A minibinder against a VOC domain-containing protein from Actinomycetes

Target, the VOC domain-containing protein: MTAFALRPEDFYHTGIIVPDLEAAMARLSALAGYRWITPVSYTLPFRTVSGTREVTSTFVYSLQAPHVELIQAVPGTAWAAAPGNAVHHLGYWCDDLAQSAQLLEDNGFAFEATADTAAPDLALFAYYVDAAGTRIEIVDRALFPDFPAFLQAAAAPEAQ

Starting binder: MTEEQRKKIKEVAEYLAKKIPDIDYAILLEFWYPYLRDIYKGKIDLTNEEALEAFKEFRDKKLK

This is the structural model for those sequences.
């Protein structure tokens, strides 16, 4: 029986909130050869401790592992860019959001955000932050049941 | 959320991906969130085919 909230092998991405998504993609491609999916934009309600707000989110994932996720900053939300912090969160696959969230809380992490559902329930993903500012995202594996296939289907043409 | 609900969610997701290989992921995400929310709350229990038809209906409305 494992008592750990997370498994290292479930760590699949590092997330960065960026002020200009296209510019960040170009910079990291030039720096390290990252290739990206075509940006995905969607609008959903999200719940934080301060309430629920409808947010339009635009993001990419790198095609290469270990994956980088870039998220267009949305001021006044959980996706606001943090000055001086290039990394926003470490993202882990999760099979049971409620169970993992309880273990995170037991280990000093506090709830920050999830897709809208009745408190205290979680949906799709959740961000948890400890006193030092370490942010963990747990992502329900059901959201991307075949993540490599999603990346291939969403991949941008490599014409450039 | 129960283990049975989690297994159902995975099965539906795999079924949708198989039946619509060129699926628009922005539209899928907007459909998927309310679907998962209702599953978490125990409000729905659709078969794979019912979920596929619900997604197609959502997509068709969105594209109008």
């Amino acid at each position: 029986m494992t008592a750990f909230a997370l498994r290292p092998e479930d760590f699949y991405h590092t997330g960065i909130i960026v002020p200009d998504l296209e510019a960040a993609m170009a910079r990291l491609s030039a720096l390290a050869g990252y290739r990206w999916i075509t940006p995905v934009s969607y609008t959903l309600p999200f719940r934080t401790v301060s309430g629920t707000r409808e947010v339009t989110s635009t993001f990419v994932y790198s095609l290469q592992a270990p994956h980088v996720e870039l998220i267009q900053a949305v001021p006044g939300t959980a996706w606001a860019a943090a000055p001086g912090n290039a990394v926003h969160h470490l993202g882990y696959w999760c099979d049971d959001l409620a169970q993992s969230a309880q273990l995170l809380e037991d280990n000093g992490f506090a709830f920050e955000a999830t897709a809208d559902t009745a408190a205290p329930d979680l949906a799709l993903f959740a961000y948890y932050v400890d006193a030092a500012g370490t942010r963990i995202e747990i992502v329900d594996r059901a959201l991307f049941p075949d993540f490599p296939a999603f990346l291939q289907a969403a991949a941008a043409p490599e014409a450039q | 959320m129960t283990e049975e609900q989690r297994k159902k969610i995975k099965e539906v997701a795999e079924y949708l991906a198989k039946k619509i290989p060129d699926i628009d992921y922005a539209i899928l995400l907007e459909f998927w969130y309310p679907y998962l929310r209702d599953i978490y709350k125990g409000k729905i229990d659709l078969t794979n085919e019912e979920a596929l038809e619900a997604f197609k209906e959502f997509r068709d409305k969105k594209l109008k």

All structures and effects on binding described here came from computation, and none was measured.

The starting binder served as the first template, the design against which a mutant was judged. The first mutant combined Y25M and E30F in the binder's second helix, and its predicted binding was weaker. It traded an aromatic ring for a flexible chain and an acid for a ring. Neither design could be placed reliably on the target, so no contact explained the difference.

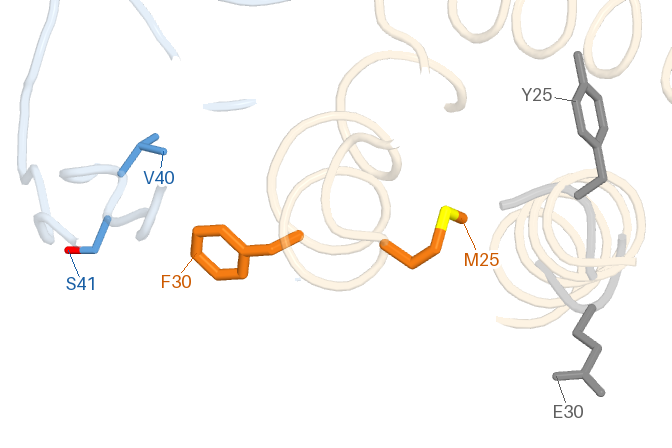
Y25M and E30F near target V40 and S41, with the old binder overlaid on the new pose, old side chains gray, new ones orange and target residues blue. Throughout, dashed lines are the polar contacts of just the one model drawn; only those that persist from model to model count as bonds in the text.

E30K with Y33L also weakened predicted binding. These changes reversed a charge and removed an aromatic ring from the second helix, leaving the binder's placement uncertain.

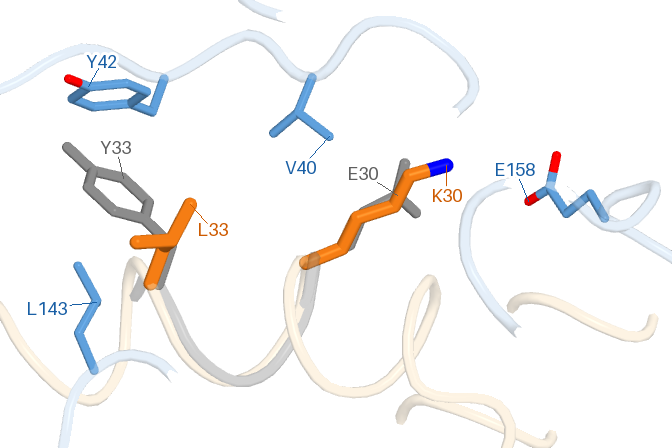
E30K and Y33L near target V40, Y42 and L143, with the old binder overlaid on the new pose.

Predicted binding fell with I9L and E30N. One change moved a side-chain branch in the first helix, and the other replaced an acid with a shorter, neutral amide. No dependable interface emerged to distinguish their effects.

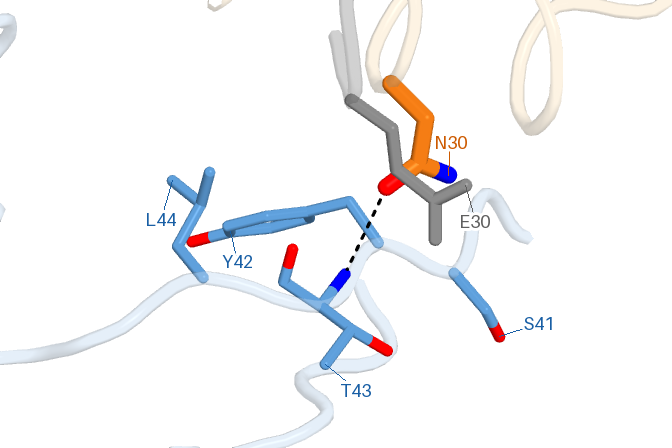
E30N beside target S41, Y42, T43 and L44.

Y25N alone left predicted binding about the same, and the template was retained. Exchanging a large ring for a small amide is drastic, but tolerance in a binder with no settled position said little about what a formed interface would need.

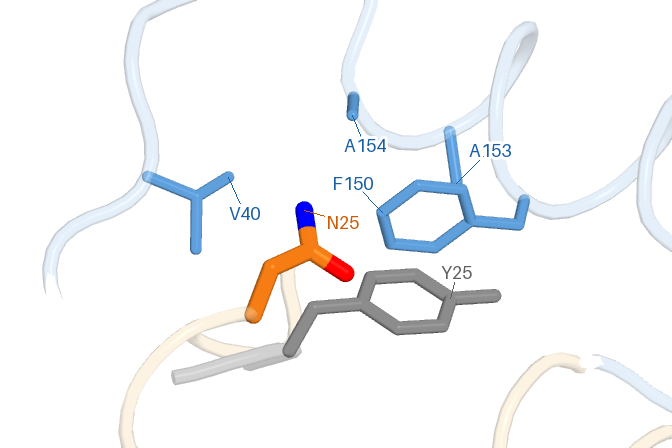
Y25N near target V40, F150, A153 and A154.

The single mutant E30K had weaker predicted binding. The charge reversal was thus unfavorable even without Y33L, although the uncertain models did not reveal why.

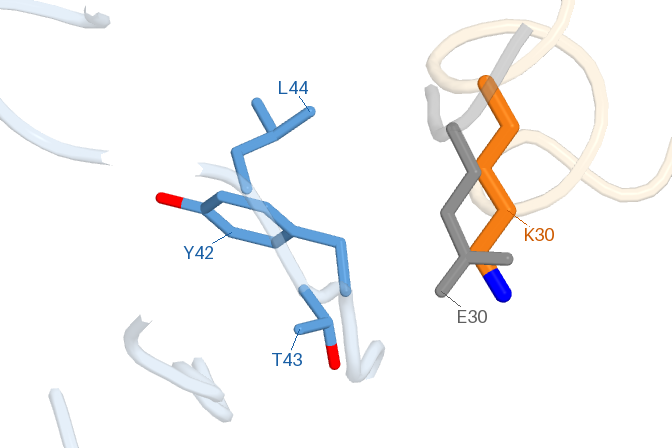
E30K beside target Y42, T43 and L44.

W32I lowered predicted binding. Isoleucine remained hydrophobic but lacked the broad face and hydrogen-bond donor of tryptophan. Either might have mattered, though no trustworthy contacts were available to check.

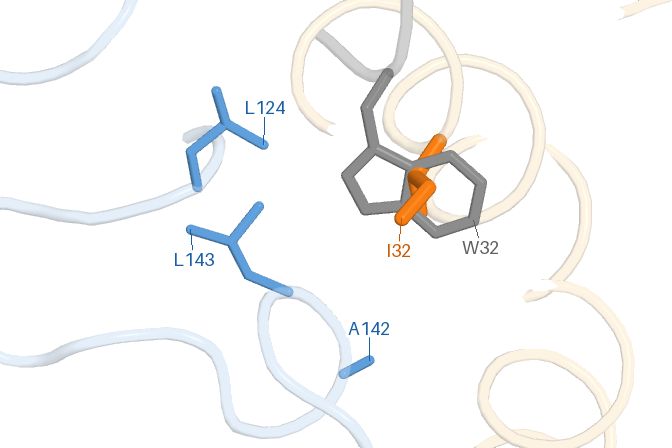
W32I near target L124, A142 and L143.

For R6L with A26K, predicted binding was weaker. The pair removed a positive charge from the first helix and put one in place of a small side chain in the second. The binder still had no clear position.

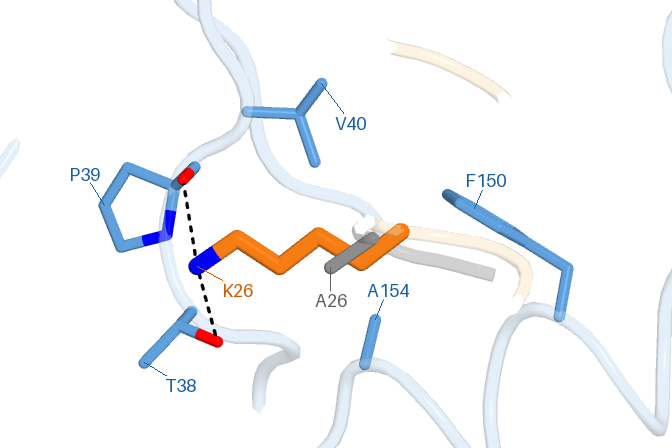
A26K near target P39, V40 and F150, with the old binder overlaid on the new pose.

Y25F and E30R together weakened predicted binding. The first removed only a hydroxyl, while the second repeated the charge reversal of E30K. That made E30R the likelier cause, an inference that the unresolved interface could not confirm.

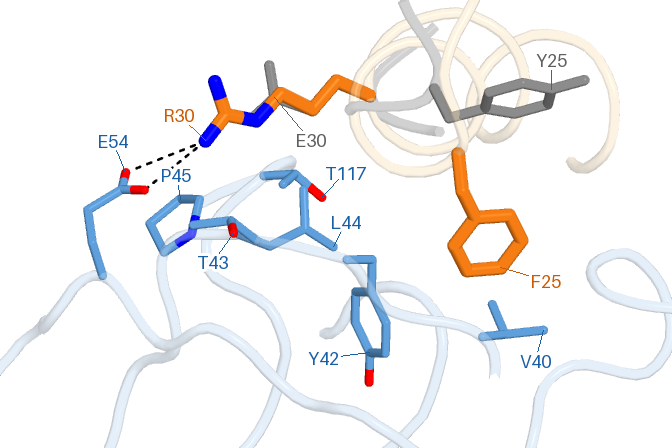
Y25F and E30R near target V40, Y42, T43 and L44, with the old binder overlaid on the new pose.

E30P likewise gave weaker predicted binding. Proline lacks the backbone NH used within a helix and may have distorted this one. However, every mutant that replaced binder E30 had fared worse, so loss of the glutamate itself was also plausible.

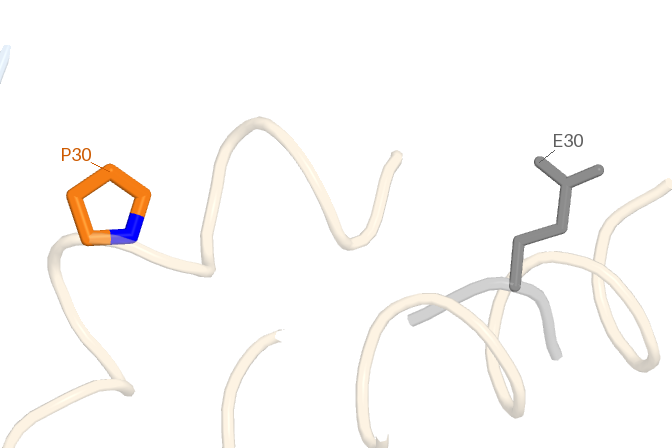
E30P with the old binder overlaid on the new pose and no target residue near enough to draw.

With K41P, farther along the same helix, predicted binding dropped. Helix disruption or the lost charge could have been responsible, but the models were too uncertain to tell.

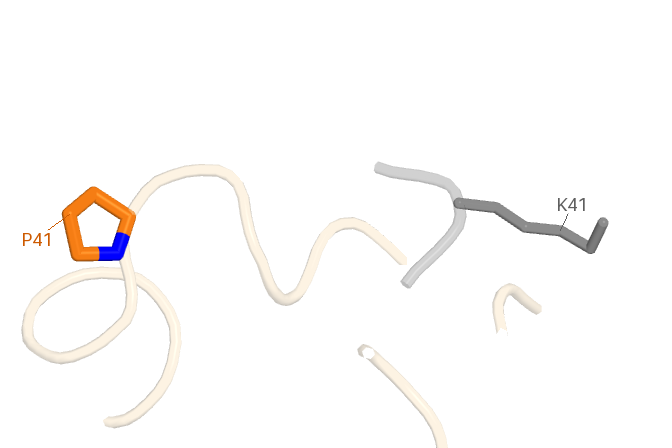
K41P with the old binder overlaid on the new pose and no target residue near enough to draw.

The W32N mutant was predicted to bind more weakly, and it too lacked a reliable placement. A polar and a hydrophobic replacement had now both fallen short, suggesting a need for something particular to tryptophan, such as its size.

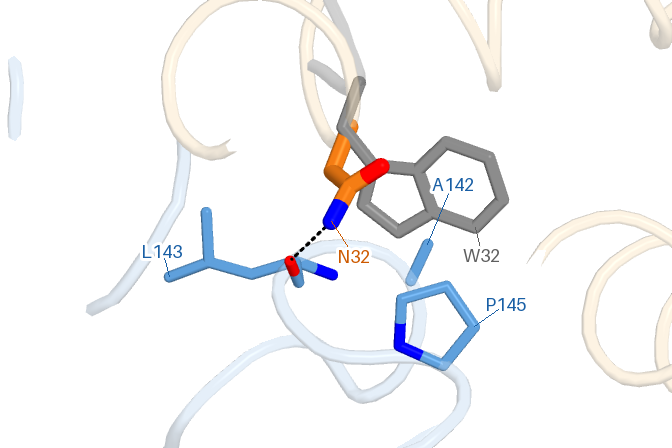
W32N near target A142, L143 and P145, with the old binder overlaid on the new pose.

Y33N with P34V strengthened predicted binding, and this mutant became the template. A well-defined complex appeared for the first time. Binder N33 rested against target L44 and P45 and formed a hydrogen bond to target T117, while binder V34 made no consistent contact with the target. Removing proline may have regularized the second helix and helped present its binding face, but neither change was tested alone.

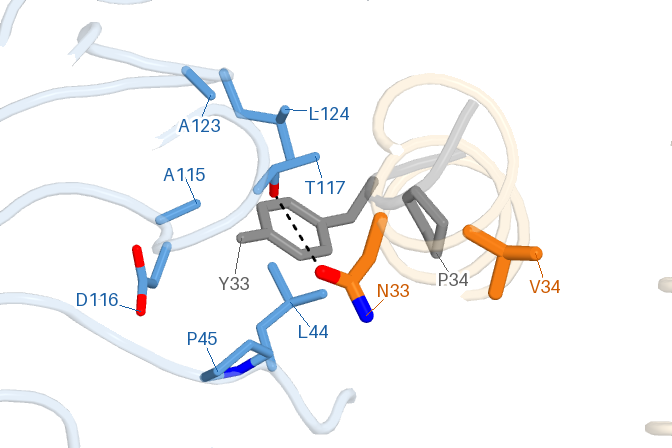
Y33N and P34V near target L44, P45, D116 and T117.

I23L and W32F made predicted binding weaker, and the defined complex was lost. In the template, the binder's loop residue I23 had only grazed target F150. Binder W32 had lain against target L124 and L143 and hydrogen-bonded to the backbone of L143. Phenylalanine offered a smaller ring with no donor for that bond. A need for both bulk and a well-placed donor would fit all three replacements of W32, although I23L may have contributed here.

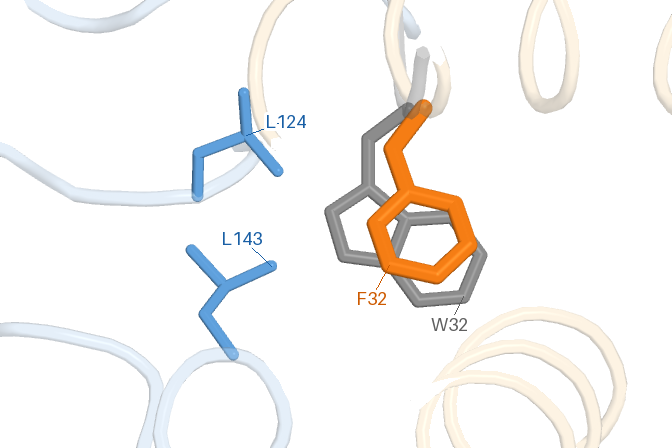
W32F beside target L124 and L143.

L36H produced much stronger predicted binding and was carried into the template. Leucine at this position in the second helix had contacted only target T117. Histidine kept that contact and also reached target L124 and L143, the pair already engaged by binder W32. Its flat, partly polar ring probably suited a site where a threonine bordered two leucines.

Other contacts rearranged with this one change. Binder K10 gained a salt bridge to target D140, while binder R6 lost its own bridge to D140 and its hydrogen bond to the backbone of target D95. Binder E30 came against target T43, and the hydrogen bond from binder N33 moved from target T117 to the backbone of D116. The benefit belonged to L36H, but it may have arisen partly from this wider adjustment.

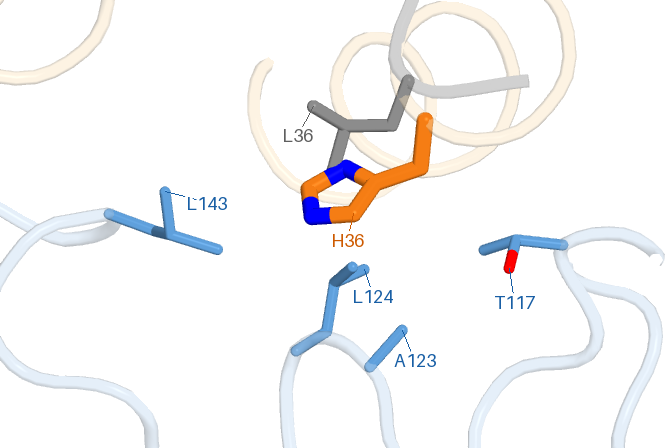
L36H among target T117, A123, L124 and L143.

Predicted binding was far weaker with A17P and R37Y, and the binder could no longer be placed with confidence. Binder A17, in the first helix, had touched target P145, and binder R37, in the second, had lain against target T117. Proline could have bent the first helix, while a rigid tyrosine may have fitted poorly where a flexible arginine had been. Their shares of the loss could not be separated.

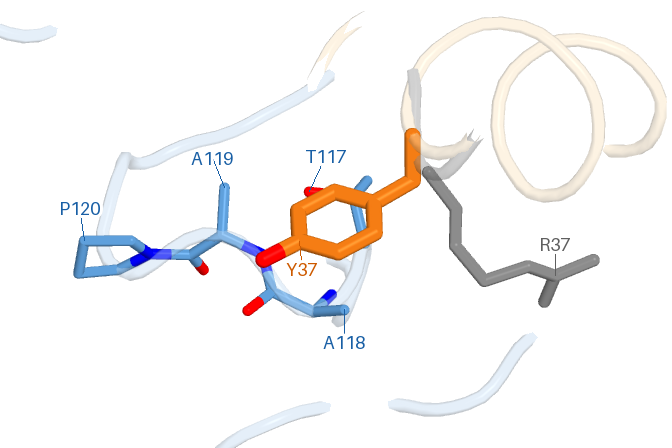
R37Y near target T117, A118, A119 and P120, with the mutant overlaid on the template's pose.

The mutant carrying N33Y and Y40K showed stronger predicted binding and took over as the template. Restored at position 33, tyrosine kept the asparagine's contacts with target L44 and P45 and its hydrogen bond to the D116 backbone, while extending across D116 and T117. Binder Y40 had rested on target A118, A119 and P120. Lysine instead lay along target D121 and formed hydrogen bonds to T117 and the backbone of L122. A flexible, positive donor appeared well suited to this loop, with its acidic residue and available oxygen atoms.

The binder also shifted. Its R6 gained contact and a salt bridge with target D96, and its A13 met target P145 as A17 withdrew. The bridge from binder K10 to target D140 disappeared, as did a backbone hydrogen bond between binder M1 and target D121. Neither change could take sole credit. Still, the return of Y33 showed that asparagine was dispensable for a defined complex in this background.

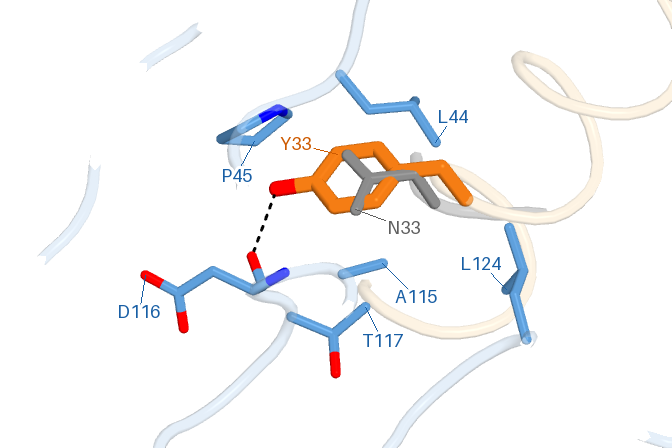
N33Y among target L44, P45, D116 and T117.

Y25F left predicted binding essentially unchanged and was not adopted. Phenylalanine occupied the same hydrophobic patch as tyrosine, formed by target I37, V40, F59, F144 and F150, and binder H36 picked up a contact with target A123. The hydroxyl evidently added little. Whether the ring was required remained open, because Y25N had been tried only before the interface was defined.

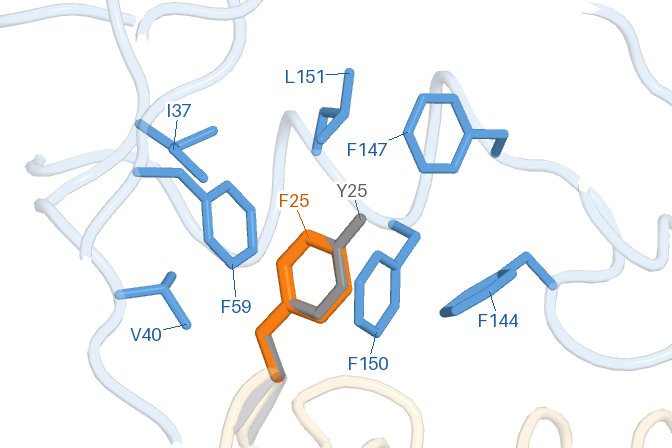
Y25F among target I37, V40, F59, F144 and F150.

A26E with Y33L weakened predicted binding sharply, leaving no reliable complex. Binder A26 had made only glancing contact with target V40, S41 and Y42, where a larger, charged side chain may have been hard to accommodate. Leucine at position 33 lacked the polar side-chain groups of both tyrosine and asparagine, and probably could not preserve the hydrogen bond to target D116. Both explanations agreed with the earlier A26K and Y33L mutants, but neither position had been changed alone.

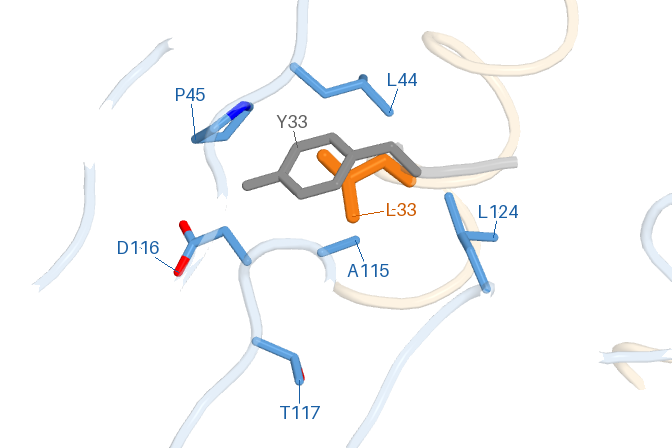
Y33L near target L44, P45, D116 and T117.

The best design was therefore the template formed by N33Y and Y40K. It differed from the start by P34V, L36H and Y40K, had a confidently modelled interface, and was predicted to bind far more strongly.

Final binder: MTEEQRKKIKEVAEYLAKKIPDIDYAILLEFWYVYHRDIKKGKIDLTNEEALEAFKEFRDKKLK

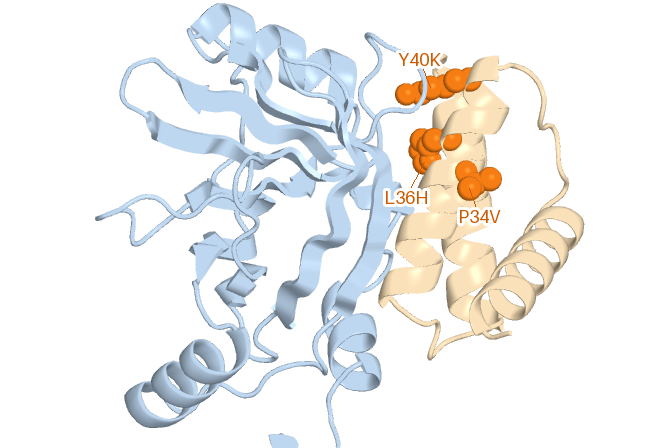
The final complex, with the target pale blue, the binder pale orange and side chains that differ from the start as orange spheres.

The predictions favored a binder whose second helix covered the target's hydrophobic patches and supplied hydrogen bonds at their edges. At binder position 25, either tyrosine or phenylalanine served against target I37, V40, F59, F144 and F150. Nonpolar binder residues extended this surface, with I23 and L28 on target F150 and L29 on target Y42 and F59. Target L124 and L143 were best served by tryptophan at binder position 32 and histidine at 36, the clearest single improvement.

At the polar edges, the models favored glutamate at binder position 30, against target Y42 and bonded to the T43 backbone, and a side chain at 33 that could cover target L44 and P45 while bonding to D116. Binder R37 and K40 offered long, positive side chains to the target's T117–L122 loop. From the binder's first helix, R6 paired with target D96, and K10, A13 and E14 lay along target A142, L143 and P145, though their separate contributions were untested. The predictions argued against replacing binder E30 or W32 and against prolines within the helices. On the less certain evidence of paired changes, they also disfavored a large charged residue at 26, leucine at 33 and tyrosine at 37.